# Reshaping a minibinder against cytochrome c

The target was cytochrome c from Rhodobacterales: MRELLRKEMLSIEQASKDIISALIAGDDARVASLAQQIHDSFILQQSMTPQDKQDLKAAVPKEFVTRDQAFHQLSTDLAQVGRDGDREAQNATFSQMIGACTACHTRYATDRFPMLAK

The starting binder had 76 residues: SPSPEEAVKRLLYRMIMRAKSAEEAKAAILELYMIIEMYYGDSEEMEKLREALSELMQIGELEEIQKAVRKFRAEN

Predicted complex (target, then binder):
């Protein structure tokens, strides 16, 4: 299980690095495609009932729940502003995504950098 | 509201029972495992959930995954 999760997190990290390259190149279509790829990696977020949303909020610690929900919405937003060709919105949305995504790396990074476990 | 452990169990049951394929069910299992790994330590309840999710991940057929989840819910 942990190795499969690690591979999934590394794939999301690589897609995030590729978005930086696409932003620098002004490649709007690539930004949209990579953001969509990140969004599609999270099947829980794609078809939640109201009860699922309640239980997800209870399953995620409250200090992180807003950031977790924001990350998933921001991946959708980035895909849309990439399709729209709005480069200022792409930069702003991606910056917010990185901020919200810090928790996604914490568990697997801390096996190599134990001080991050705190 | 439910405890984090109970919330994960409720999500597991509903998502597995409505899953349309073993692939969809296993994607949901991996995401629930991620929540536990990212946010929680090694409490007895969380270790039971990790073990259950790992066992479910080894099952190839959707109907057998669903059967195992019904059994897990009945016992926990």

The site was largely helical. Binder helix 1 set R10, R14 and R18 against the target's acidic D52 and D55, while binder L11 reached target L56. On helix 2, binder E31 hydrogen-bonded to the backbone of target I43 and L44, binder Y33 and E37 met the target's N-terminal end, and binder Y39 lay on a hydrophobic patch of target V60, P61 and F64.

Every structure and outcome here was computed, and nothing was measured. Each mutant was made from the working design, the best binder up to that point.

## 1. Positions 14, 27, 31 and 37

With R to Q at position 14, A to Q at 27, E to T at 31 and E to D at 37, predicted binding deteriorated sharply from the start. The mutant could not be placed reliably on the target. Losing binder R14's salt bridges and E31's backbone hydrogen bonds was a plausible cause, but no mutation could be singled out.

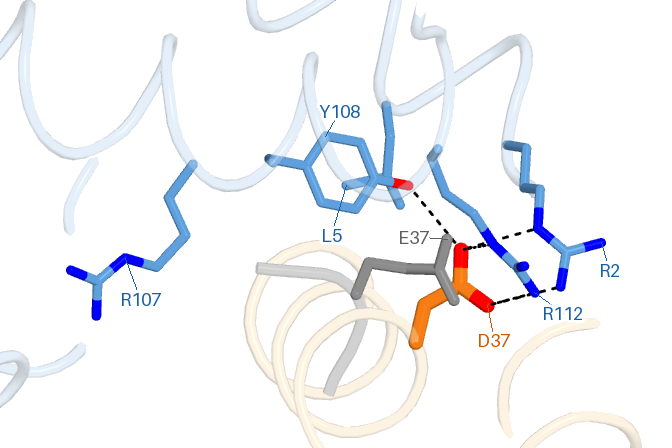
E to D at position 37, with the old side chain gray, the new one orange, and target residues including R2, L5 and R112 blue. Only one of the repeated predictions is pictured each time, with dashes for its possible hydrogen bonds; the description keeps to bonds found in a majority of the models.

## 2. Positions 14, 27, 29 and 50

Given R to S at position 14, A to E at 27, I to V at 29 and R to I at 50, the binder was expected to bind about as well, and the mutations were not kept. Binder S14 traded salt bridges with target D52 and D55 for a hydrogen bond to D52. Removing binder R50's positive charge from beside target R2 may have offset that loss.

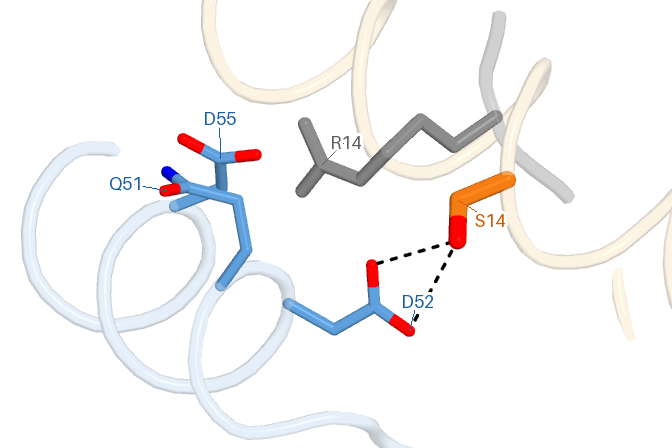
R to S at position 14, with target Q51, D52 and D55.

## 3. Position 4

According to the prediction, P to L at position 4 made the binder far worse at holding the target. The proline had only grazed target A58 and A59, and the mutant had no dependable placement, so contacts did not explain the result. Proline may have helped define the start of helix 1.

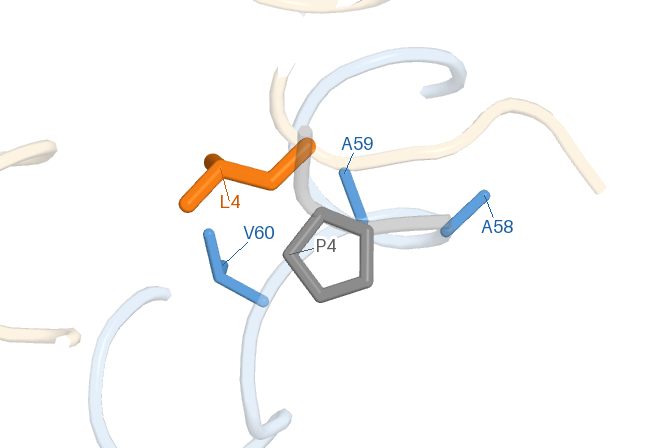
P to L at position 4, with target A58, A59 and V60.

## 4. Position 37

For E to W at position 37, modelled binding fell below that of the working design. Tryptophan lay against target L5 and R112 and made a backbone hydrogen bond to R112, but the salt bridge to target R2 disappeared, as did binder R10's to target D55. Added bulk apparently did not repay the lost charge pairing.

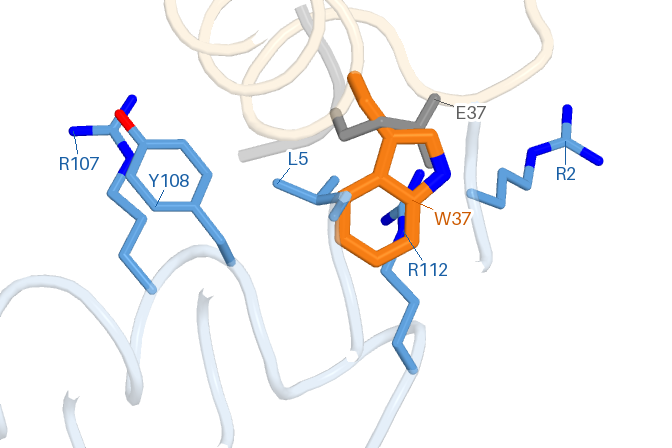
E to W at position 37, with target R2, L5 and R112.

## 5. Position 31

With E to Q at position 31, the binder was predicted to bind much as before, so the starting design stayed. Glutamine kept the hydrogen bonds to the backbone of target I43 and L44 and added one to that of S41. This suggested that reach and hydrogen bonding mattered more here than charge.

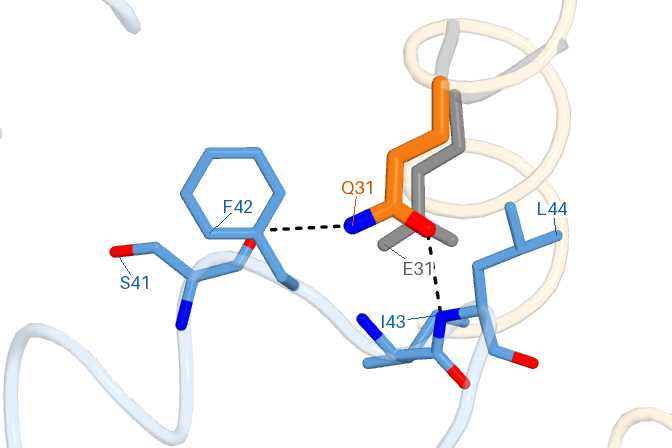
E to Q at position 31, with target S41, F42, I43 and L44.

## 6. Positions 24, 34 and 39

In the prediction, E to Q at position 24, M to G at 34 and Y to F at 39 strengthened the binder's hold, and this became the working design. Binder F39 covered target V60, P61 and F64 as tyrosine had, perhaps suiting that nonpolar patch better without the hydroxyl. Binder G34 gave up methionine's packing against target L5 and F42, while Q24 remained peripheral. Nearby, binder M38 reached target F64 and binder E37 gained a backbone hydrogen bond to target R112. The credit could not be divided.

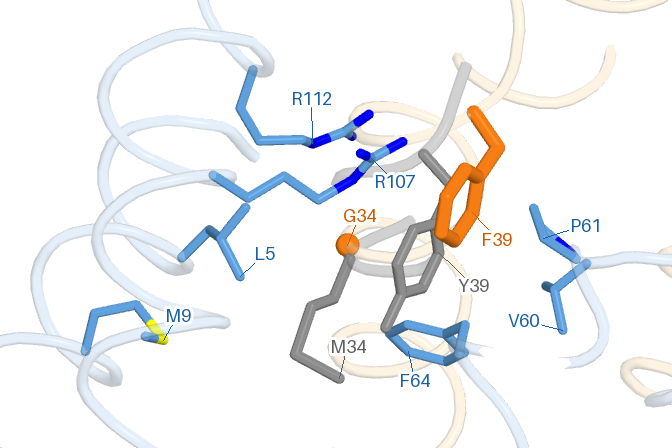
Y to F at position 39 and M to G at 34, with target L5, V60, P61 and F64.

## 7. Positions 10, 15, 31 and 37

After R to M at position 10, M to F at 15, E to K at 31 and E to R at 37, computed binding dropped steeply. Binder M10 lost the salt bridge to target D55, K31 lost the backbone hydrogen bonds, and R37 confronted target R2 with a like charge. These changes probably outweighed binder F15's new contacts with target M48 and D52.

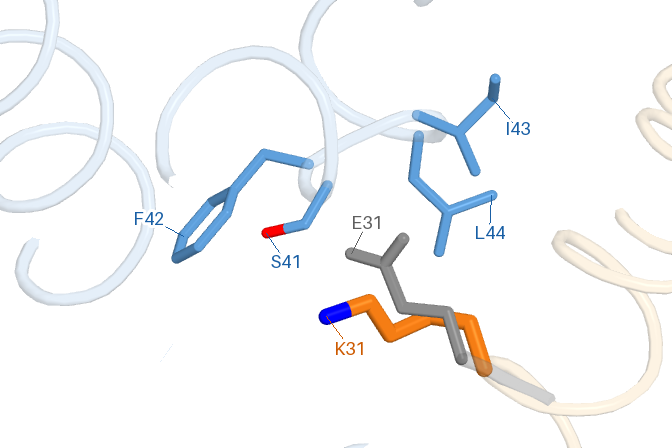
E to K at position 31, with target F42, I43 and L44.

## 8. Position 33

Given Y to T at position 33, the binder was expected to bind more weakly. The ring had rested against target M1, R2 and L5, whereas threonine made no lasting contact, presumably being too short.

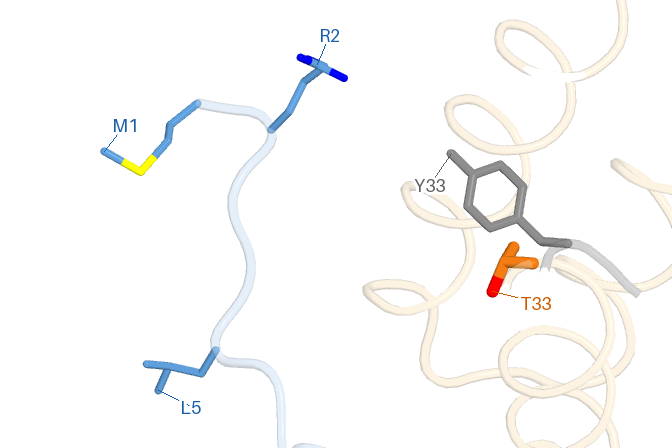
Y to T at position 33, with target M1, R2 and L5.

## 9. Positions 11, 31, 32 and 42

By the prediction, L to F at position 11, E to D at 31, L to V at 32 and D to N at 42 greatly loosened the hold. The binder shifted, and its D31 bonded to the backbone of target E3 and L4 instead of I43 and L44. Aspartate may have been too short for the original arrangement, though the bulkier binder F11, which lost contact with target D52, could also have contributed.

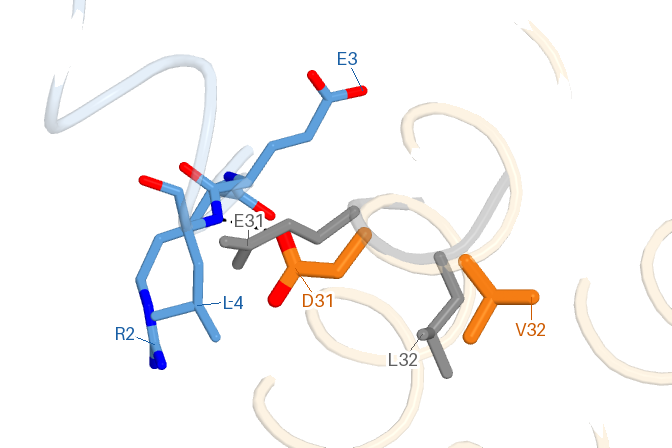
E to D at position 31 and L to V at 32, with the old binder superposed on the new pose beside target R2, E3 and L4.

## 10. Positions 7, 10 and 38

With A to H at position 7, R to K at 10 and M to W at 38, predicted binding deteriorated severely. Binder H7 hydrogen-bonded to target D55, but K10 failed to keep arginine's salt bridge there. Binder W38 left target F64 for H105, Y108 and A109. The new contacts seemed poor substitutes for the old.

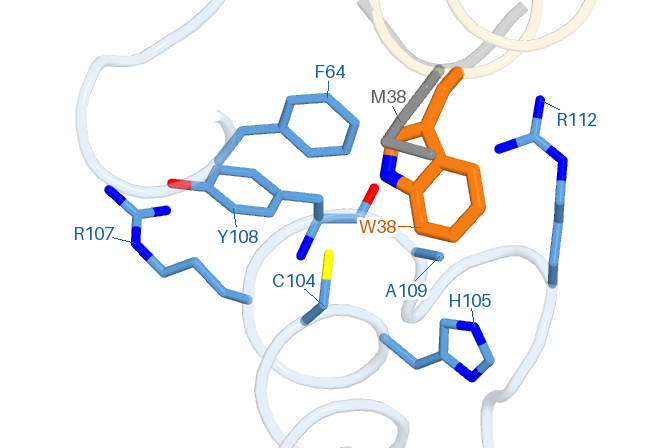
M to W at position 38, with target F64, H105, Y108 and A109.

## 11. Position 15

Given M to Y at position 15, the binder was expected to bind better, and the mutation was carried forward. Methionine had simply leaned on target I43 and L44. Tyrosine lay against target L44 and D52 and hydrogen-bonded to the L44 backbone. A ring with a polar tip likely suited this border between hydrophobic and acidic surfaces.

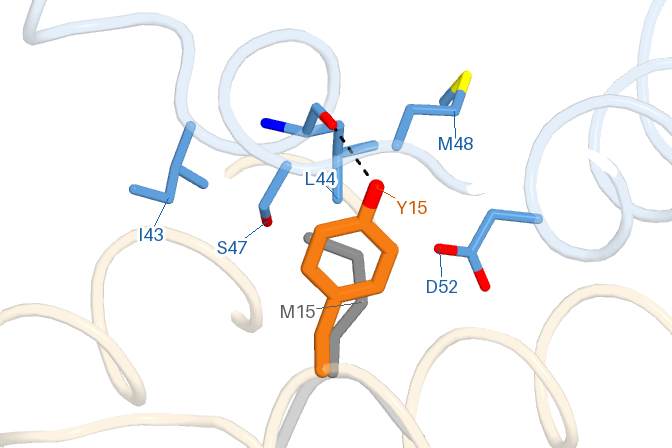
M to Y at position 15, with target I43, L44 and D52.

## 12. Positions 39, 59 and 69

According to the prediction, F to Y at position 39, I to K at 59 and V to L at 69 left the binder much worse at holding on. Binder Y39 kept the hydrophobic patch but lost target Y108, and binder R10's salt bridge to target D55 broke. Binder positions 59 and 69 had no stable target contact before or after, so any effect of theirs may have run through the fold.

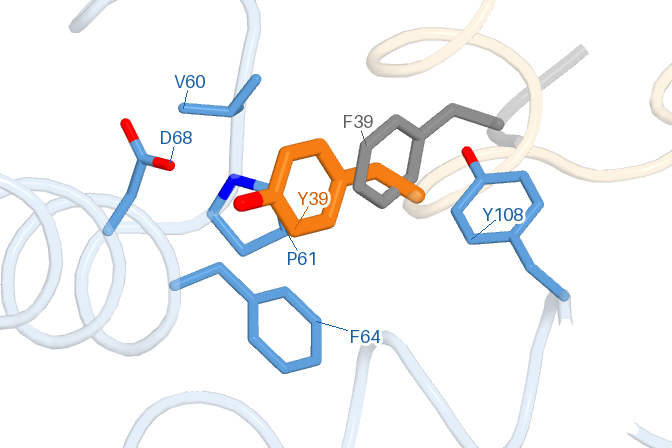
F to Y at position 39, with target V60, P61, F64 and Y108.

## 13. Positions 27, 37, 44 and 53

For A to G at position 27, E to D at 37, E to P at 44 and L to M at 53, modelled binding improved, and all four entered the working design. Binder D37 lost contact with target L5 but formed salt bridges with both R2 and R112, where glutamate had paired only with R2. Binder G27 largely ceded target I43 to its neighbour A28, while binder P44 and M53 had little or no target contact. The added charge pair was an attractive explanation, though never isolated, and the same aspartate had not rescued mutant 1.

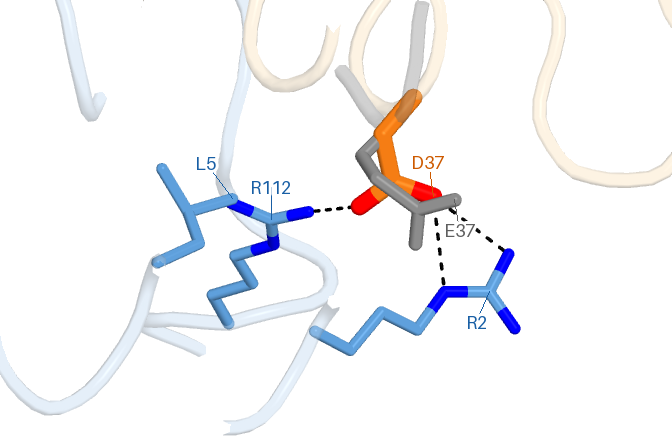
E to D at position 37, with target R2, L5 and R112.

## 14. Positions 24, 30, 31 and 39

Given Q to T at position 24, L to H at 30, E to K at 31 and F to H at 39, the binder was expected to bind far worse. Binder K31 paired with target E8 and bonded to the S41 backbone, but lost the bonds to I43 and L44. Both histidines retained their hydrophobic neighbours on the target, where their polarity was probably costly.

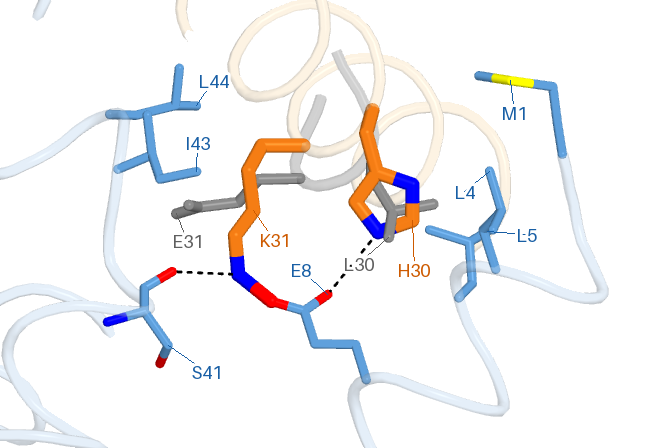
E to K at position 31 and L to H at 30, with target L4, L5, E8, S41 and L44.

## 15. Position 33

In the prediction, Y to V at position 33 weakened the hold. Valine touched target M1 and L5 but lost the ring's contact with R2. As with threonine, a small branched side chain seemed unable to replace the broad aromatic surface.

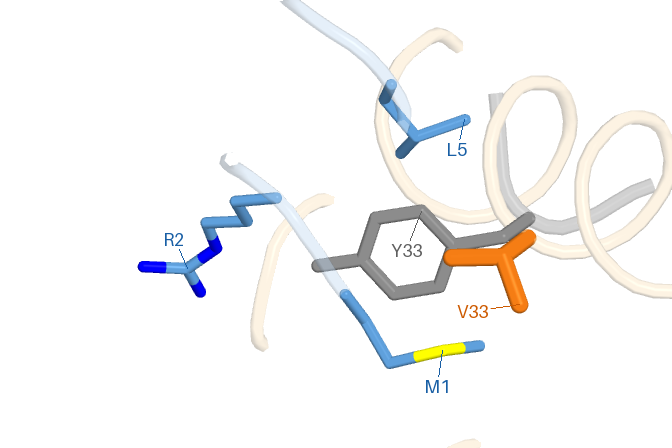
Y to V at position 33, with target M1, R2 and L5.

## 16. Position 31

With E to K at position 31 alone, computed binding declined from the working design. Lysine still touched target L44 and removed a like-charge approach to target D68, but lost F42 and the backbone bonds to I43 and L44. Its side chain cannot accept hydrogen bonds, which may explain why it fell short where glutamine sufficed.

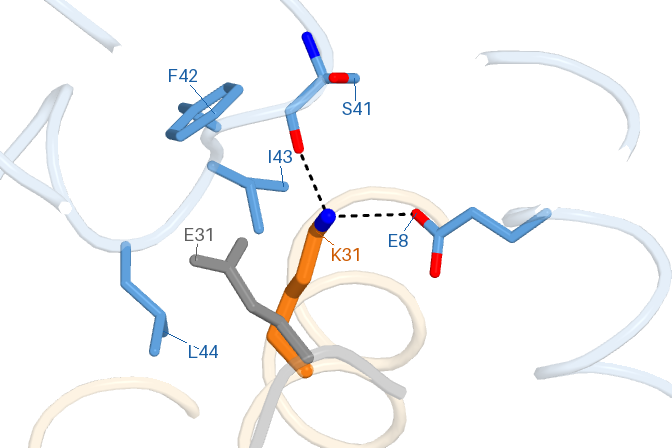
E to K at position 31, with target E8, F42, I43 and L44.

## What the predictions favored

The best design was mutant 13, which also carried the mutations of mutants 6 and 11 and was predicted to bind far better than the start: SPSPEEAVKRLLYRYIMRAKSAEQAKGAILELYGIIDMFYGDSPEMEKLREAMSELMQIGELEEIQKAVRKFRAEN

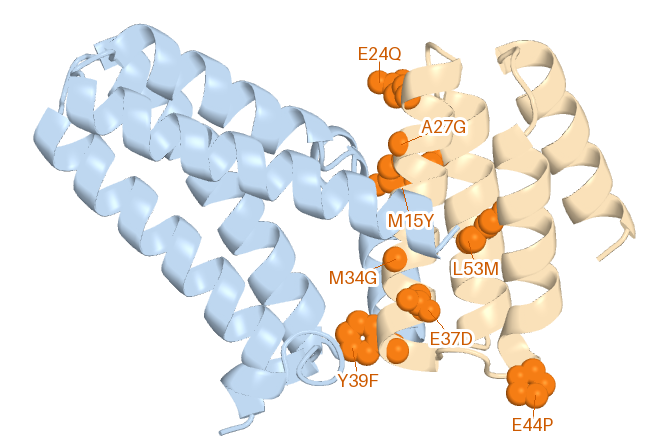
The final complex, with the target pale blue, the binder pale orange and side chains that differ from the start as orange spheres.

In this confidently modelled interface, helix 1 offered arginines at 10, 14 and 18 to target D52 and D55, although R14 was replaceable in one combination. The predictions favored tyrosine at binder position 15, for both packing and hydrogen bonding, and a long hydrogen-bond acceptor, glutamate or glutamine, at 31 for the backbone of target I43 and L44. They also favored an aromatic ring at 33 and, on evidence from combined mutations, aspartate at 37 between target R2 and R112 and phenylalanine at 39 on the hydrophobic patch.

Single mutations argued against leucine at binder position 4, lysine at 31, small branched residues at 33 and tryptophan at 37. Combined mutants warned, less directly, against replacing R10, shortening 31, enlarging 38, and placing positive charge at 37 or polar rings at 30 and 39.